Mutating a minibinder against a DUF559 domain-containing protein

The target is a DUF559 domain-containing protein from unclassified Elusimicrobiota.

Target sequence: MKEQEIQTYLDKRLKETAEWINNAVRSRFLALSQACDQSSPVERILLAEMLIGLPEEVAIIPQKDITGMGFPCIVDFLLVLPHTKKSVIVECDGERHQKDPRTIKDDKKRDRRLLLSGIPVLRFTTDEILYHAADVIHELRKARDLFDR

Starting binder sequence: MSLEQILKQLEKNLKFLLKMLDSPFVQEQFISNSNKEIDKLFKDGLKLFEEFKDDLEEIEKNPELSEKIKKIIRKIIRILRKILDIIRKIRRNR

Structure prediction before any mutation:
């Protein structure tokens, strides 16, 4: 096989493998995105930022029901850390969470109980996710470094 | 693109794919996904990567290729073998 024939063949395979990879990545994002709260676009934005900014070894589980951990609620995201297998909860706080006193009180109590059970909760506002995503991801990386020891 | 540039881009892309697929959480995500399009995706991938690996094993024997080029080809063959093992694992567990 002459070098030019090999080059033409490999260029074709580069395109074919890239397209397969693109389809696999798209399928993964779509499945995770479909598992997010469909009424909350900010959850999909945070999902995309986490998929870009966190290592693939960090599991990202949208809308995780944590009743099996003794808390009868669904969290926006559960992260499972690769070394320790510990969990970190990530919540997208909308305007209602910021303004409703009952929601604030319930969140604080649940977060304390989760922390005492070894599960930290990180809460980010819509504005932080939309306009300060790099800071959000930086804080998530810090949490990974602290809790995946 | 030169032959070397194409091979280096292939290596880069396939290393990324391997790193993603090697994650147990990514594997479980694909295994548990009920969408029938995932079956087609992995069937197509198995065929694509097996044919590519087999073709590269023949191309690597070409005496007109430099040892530098052959080293990159051998790296790609090793990466493809690992990718294929994971694809077969995902397919078996669906």

All structures and effects on binding described here are predictions, which only experiments could confirm.

Trial 1 makes three mutations in the starting binder, L17T, Q29R and D55G, and predicted affinity stays about level. Thr17 largely lets go of the target's Trp20 and Ile21. Arg29 keeps target Leu32 but loses the hydrogen bonds that Gln29 makes to target Arg28, and Gly55 gives up a hydrogen bond to target Tyr9 and a salt bridge to target Arg13. New packing by the binder's Phe16 and Met20 may offset these losses. The starting sequence remains the working design.

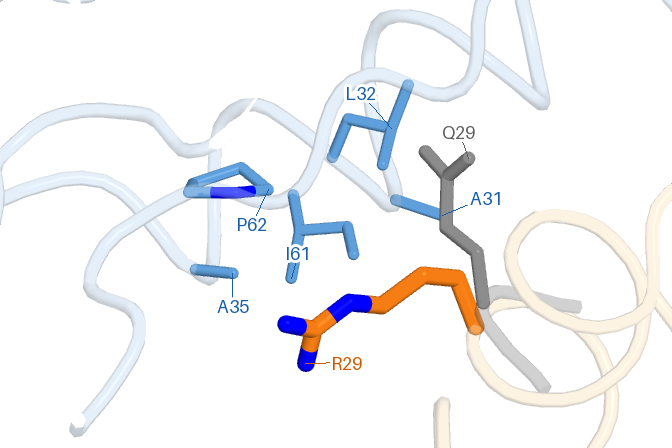
Q29R near target Ala31, Leu32, Ala35, Ile61 and Pro62, with the old binder overlaid on the new pose, the old side chain gray, the new one orange and target residues blue. Each close-up shows one of several predicted models, with close polar atoms joined by dashes; the text goes by what most predictions agree on, which may be fewer bonds.

Trial 2 introduces F25I, and predicted affinity rises. Phe25, in the binder's second helix, lies against the target's strand residues Ala59 and Val80. Isoleucine keeps both and also reaches target Ile61, suggesting that its branched shape fits this hydrophobic patch better. Nearby, binder Gln29 leaves target Arg28 and hydrogen bonds to the backbone of target Ile60. F25I enters the working design.

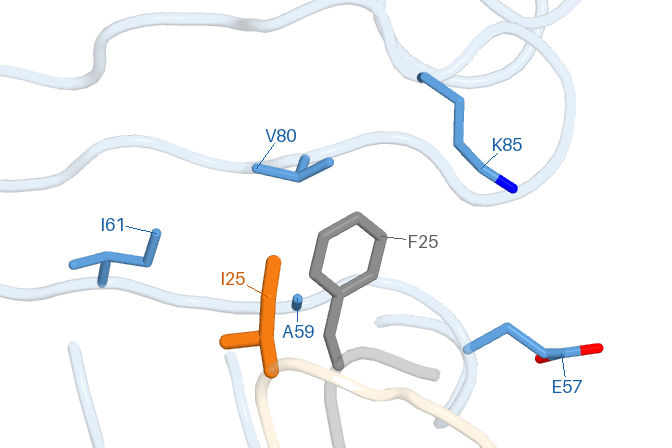
F25I with target Glu57, Ala59, Ile61, Val80 and Lys85.

Trial 3 tests L3M, with little change in predicted affinity. In the first helix, Leu3 touches target Glu3 and Gln7, and the longer methionine adds target Ile6 and Leu10. However, the binder's own Leu10 loses contact with target Leu10, so packing may simply be redistributed. Leucine stays.

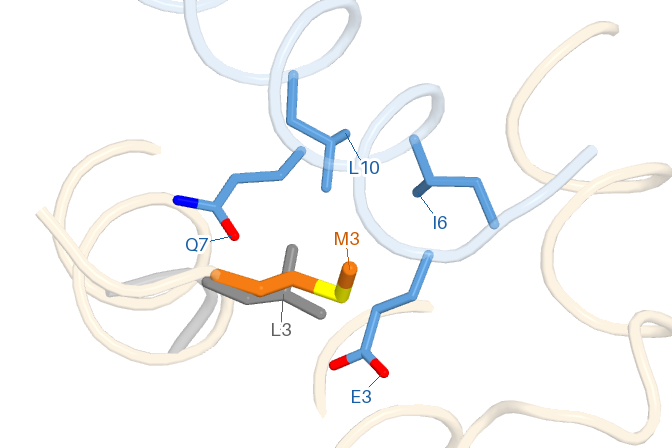
L3M with target Glu3, Ile6, Gln7 and Leu10.

Trial 4 pairs L17Y with I25L, and predicted affinity falls sharply. Leu17 rests on target Trp20 and Ile21, whereas the bulkier tyrosine leaves Trp20 and lies against target Thr17, Ala18 and Ile21. Contacts shift along the binder's first helix, and Leu25 loses target Ile61. Either mutation could contribute, and neither is kept.

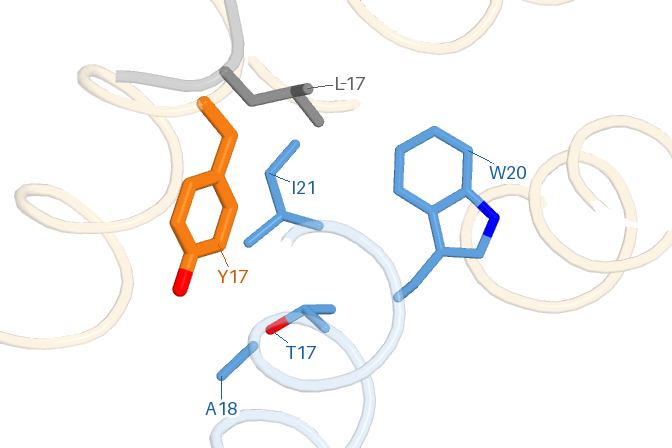
L17Y with target Thr17, Ala18, Trp20 and Ile21.

Trial 5 makes I25L alone, and the result is expected to be a weaker binder. Leucine again meets target Ala59 and Val80 but misses Ile61, so where the side chain branches seems to matter. The drop is smaller than in trial 4, which suggests that L17Y adds a cost there. The working design keeps Ile25.

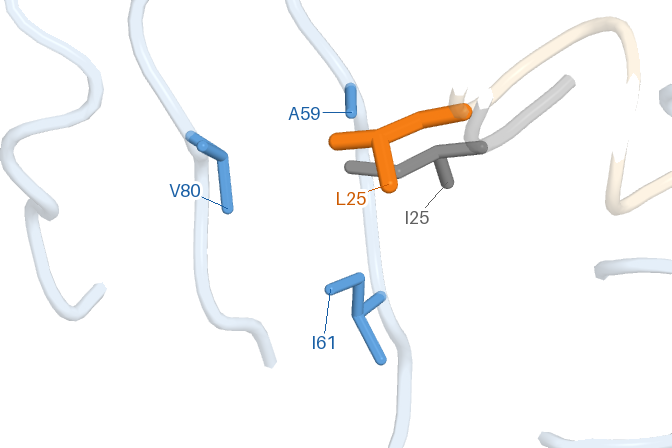
I25L with target Ala59, Ile61 and Val80.

Trial 6 combines F16Y, K19R and F30Y, and predicted affinity is higher. Tyr16 preserves the packing on target Ile21, Val25 and Glu56. Lys19 forms a salt bridge with Glu57 in an acidic target loop, while arginine, with its broad charged group, pairs with Glu56 as well. Phe30 only grazes the target, but Tyr30 hydrogen bonds to the backbone of target Ala24. The new polar contacts plausibly help, though no single mutation can be credited. All three are carried forward.

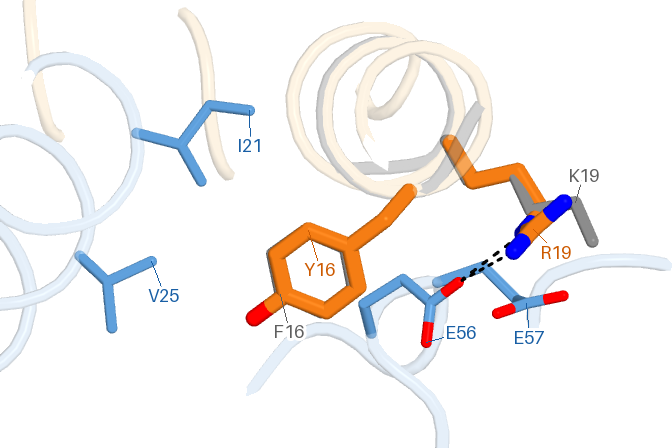
F16Y and K19R with target Ile21, Val25, Glu56 and Glu57.

Trial 7 brings in F49I and L65F, leaving predicted affinity essentially unchanged. Phe49 in the third helix covers target Thr17 and Trp20, whereas isoleucine just brushes Thr17. At loop position 65, either side chain meets target Ile6. The contacts do not explain why the lost packing costs so little. Neither mutation is adopted.

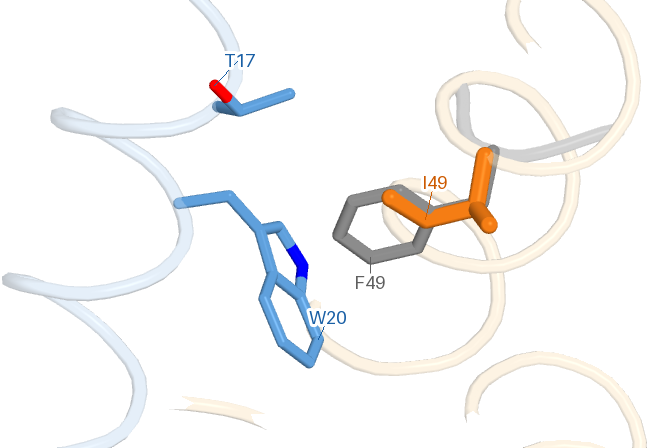
F49I with target Thr17 and Trp20.

Trial 8 applies V26I and D55Y, giving what is expected to be a stronger binder. The slightly larger Ile26 retains valine's contact with target Arg28 and extends to target Ala59. Tyr55 gives up aspartate's hydrogen bond to target Tyr9 and salt bridge to target Arg13, and lies against the target's Met1 and Tyr9. Broader nonpolar contact may outweigh the lost polar bonds. Both mutations join the working design.

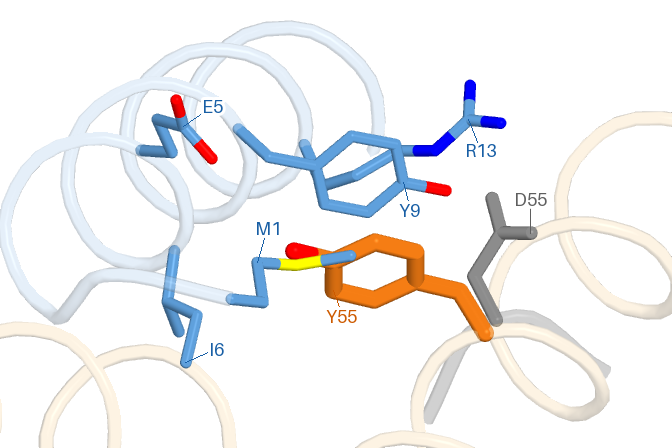
D55Y with target Met1, Glu5, Ile6, Tyr9 and Arg13.

Trial 9 makes E51R, F52Y and L65F, and predicted affinity holds roughly steady. Reversing the charge at position 51 removes a salt bridge to target Arg13. Tyr52 keeps phenylalanine's contact with Arg13, but exchanges packing on target Tyr9, Leu10 and Thr17 for a hydrogen bond to the backbone of target Leu14. Phe65 still meets target Ile6. The binder's Tyr55 and Leu56 now reach target Leu10, perhaps compensating. None of the three is retained.

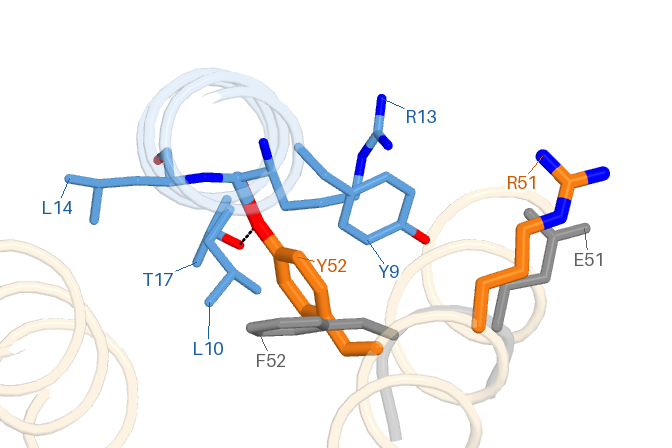
F52Y and E51R with target Tyr9, Leu10, Arg13, Leu14 and Thr17.

Trial 10 tests L48K, and predicted affinity is about the same. Leu48 in the third helix sits against target Arg13, Glu16 and Thr17. With lysine, that packing gives way to a backbone hydrogen bond with Arg13, and no salt bridge to Glu16 appears. The working design keeps leucine.

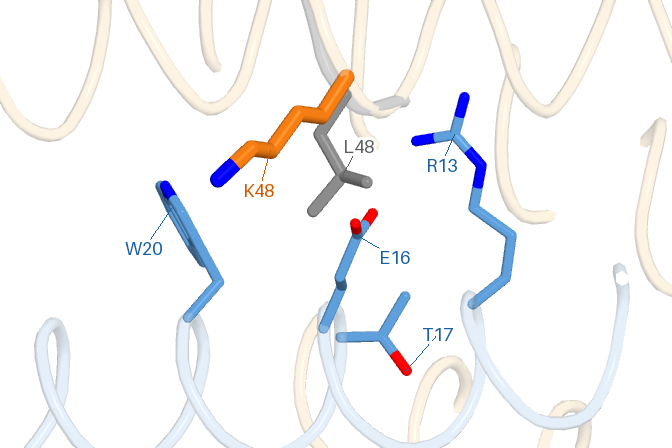
L48K with target Arg13, Glu16, Thr17 and Trp20.

Trial 11 couples R19Y with I26T, and predicted affinity is much lower. Tyr19 hydrogen bonds to target Glu57 but, being neutral, cannot replace the salt bridge to target Glu56. The smaller, polar Thr26 loses target Ala59 and hardly reaches Arg28, while binder Ile25 slips off target Val80. Losses of both charge pairing and packing probably contribute. The pair is discarded.

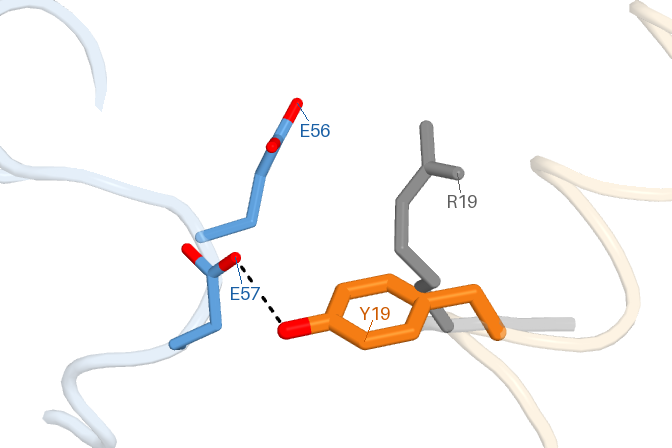
R19Y with target Glu56 and Glu57.

Trial 12 introduces L48A, and predicted affinity scarcely moves. Like lysine, alanine sheds the leucine's packing and shows a backbone hydrogen bond to target Arg13. Tolerance of such different replacements suggests that this side chain contributes little overall. Leu48 remains in the binder.

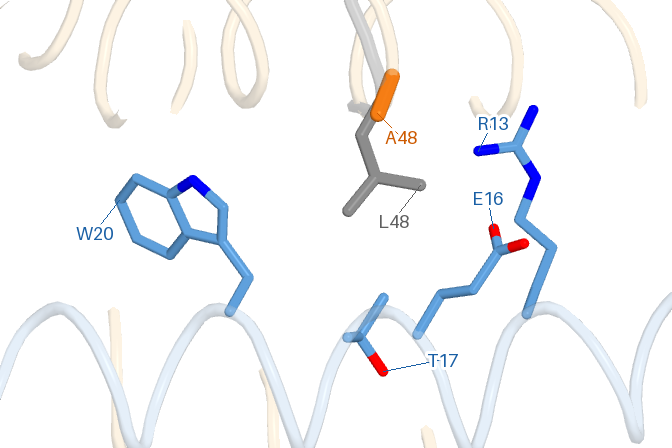
L48A with target Arg13, Glu16, Thr17 and Trp20.

Trial 13 makes L10F, with no clear change in predicted affinity. The ring keeps leucine's contacts with target Leu10 and Leu14 and adds target Arg13 and Thr17. Meanwhile binder Ile6 loses target Asp11 and Leu14, and binder Met1 loses its backbone hydrogen bond to target Gln7. The extra bulk seems to gain contact at its neighbors' expense, and the mutation is set aside.

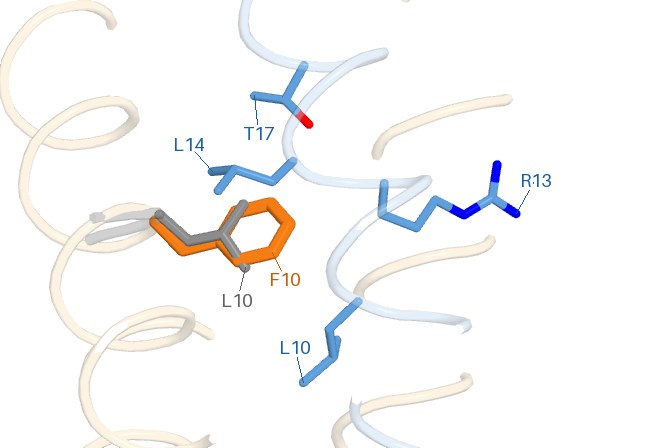
Binder L10F with target Leu10, Arg13, Leu14 and Thr17.

Trial 14 combines I25E, S32K and Y55E, and predicted affinity is similar to that of the working design. Glu25 loses target Ile61 but still lies on Ala59 and Val80, and it forms a salt bridge with target Lys85, a possible compensation unavailable to leucine. Position 32 has no stable target contact before or after. Glu55 leaves target Met1 and restores the polar bonds that aspartate makes to target Tyr9 and Arg13. The working design is unchanged.

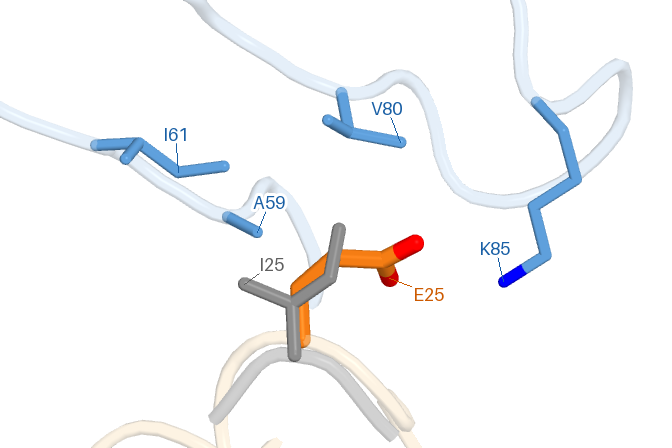
I25E with target Ala59, Ile61, Val80 and Lys85.

Trial 15 tests Q29E, and predicted affinity falls. Glutamate keeps target Leu32 and gains a salt bridge with target Arg28, but the hydrogen bond to the backbone of target Ile60 disappears, as does binder Ile26's contact with target Ala59. Glutamine's amide can donate a hydrogen bond where a carboxylate cannot, which may matter more here than an added charge pair. Gln29 stays.

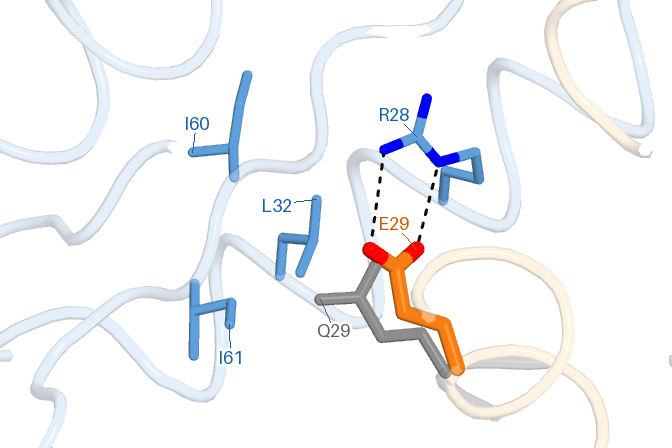
Q29E with target Arg28, Leu32, Ile60 and Ile61.

Trial 16 applies I6V, R19I and F52Y, and the variant is expected to be a far weaker binder. The shorter Val6 holds target Leu10 and Asp11 but loses Gln7 and Leu14. Ile19 loses target Glu56 along with the salt bridge, and Tyr52 no longer meets target Tyr9 or Thr17. With contacts thinning at all three sites, the cause cannot be assigned to one. All are dropped.

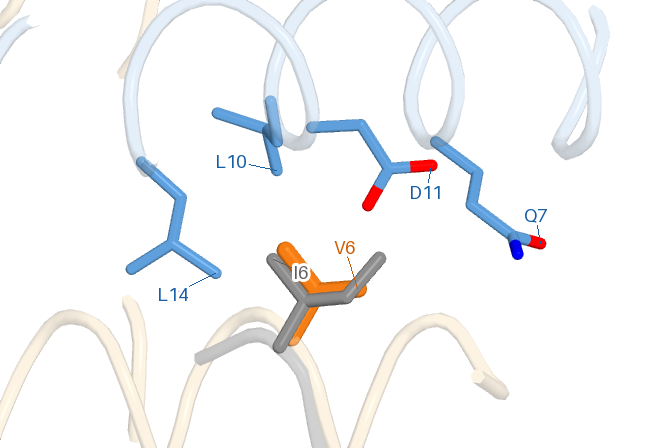
Binder I6V with target Gln7, Leu10, Asp11 and Leu14.

Trial 17 pairs R19I with L48F, and predicted affinity falls steeply. Ile19 touches target Glu56 and Glu57 but offers them no opposite charge. Phe48 meets target Arg13, Glu16 and Thr17 just as leucine does, although binder Phe49 loses Thr17. Since position 48 tolerates other changes, the missing salt bridge is the likelier cause, but a cost from the larger ring cannot be excluded. Neither mutation is kept.

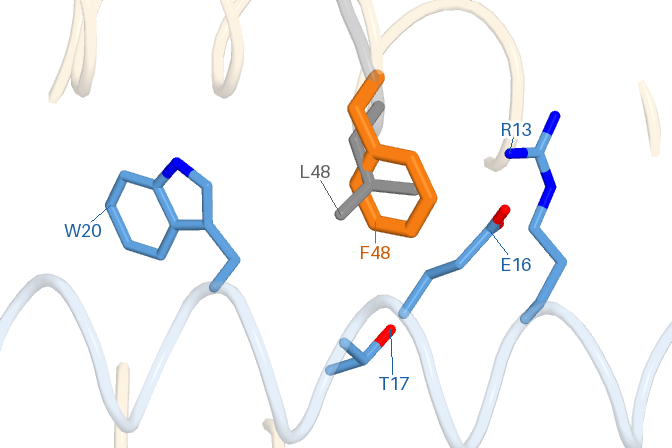
L48F with target Arg13, Glu16, Thr17 and Trp20.

The best design overall is the working design from trial 8, carrying F16Y, K19R, F25I, V26I, F30Y and D55Y. Its predicted affinity is much higher than that of the starting binder, and its interface is modelled with confidence.

Final binder sequence: MSLEQILKQLEKNLKYLLRMLDSPIIQEQYISNSNKEIDKLFKDGLKLFEEFKDYLEEIEKNPELSEKIKKIIRKIIRILRKILDIIRKIRRNR

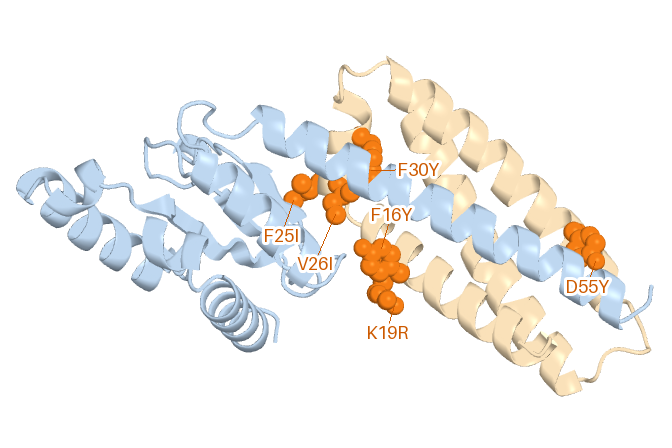
The whole final complex, with the target pale blue, the binder pale orange and side chains that differ from the start as orange spheres.

Against this target, the predictions favor a second helix that fits closely against the strands. Binder position 25 does well with isoleucine, which reaches target Ala59, Ile61 and Val80, and position 29 with glutamine, which bonds to the backbone of target Ile60. They also favor a positive residue at position 19, facing target Glu56 and Glu57. Every variant lacking that charge has much lower predicted affinity, though each carries other mutations too. The binder's Tyr16, Arg19 and Tyr30 are supported as one group, and its Ile26 and Tyr55 as another.

Along the target's helix, the favored design keeps hydrophobic side chains at binder positions 6, 10, 17 and 52, while positions 3, 48, 49 and 65 tolerate at least some substitution. The predictions argue against leucine or phenylalanine at 25 and glutamate at 29. From combined mutations only, they also caution against a neutral residue at 19, tyrosine at 17, threonine at 26 and valine at 6. An added contact does not by itself raise predicted affinity, so each should be weighed against what the neighboring residues lose.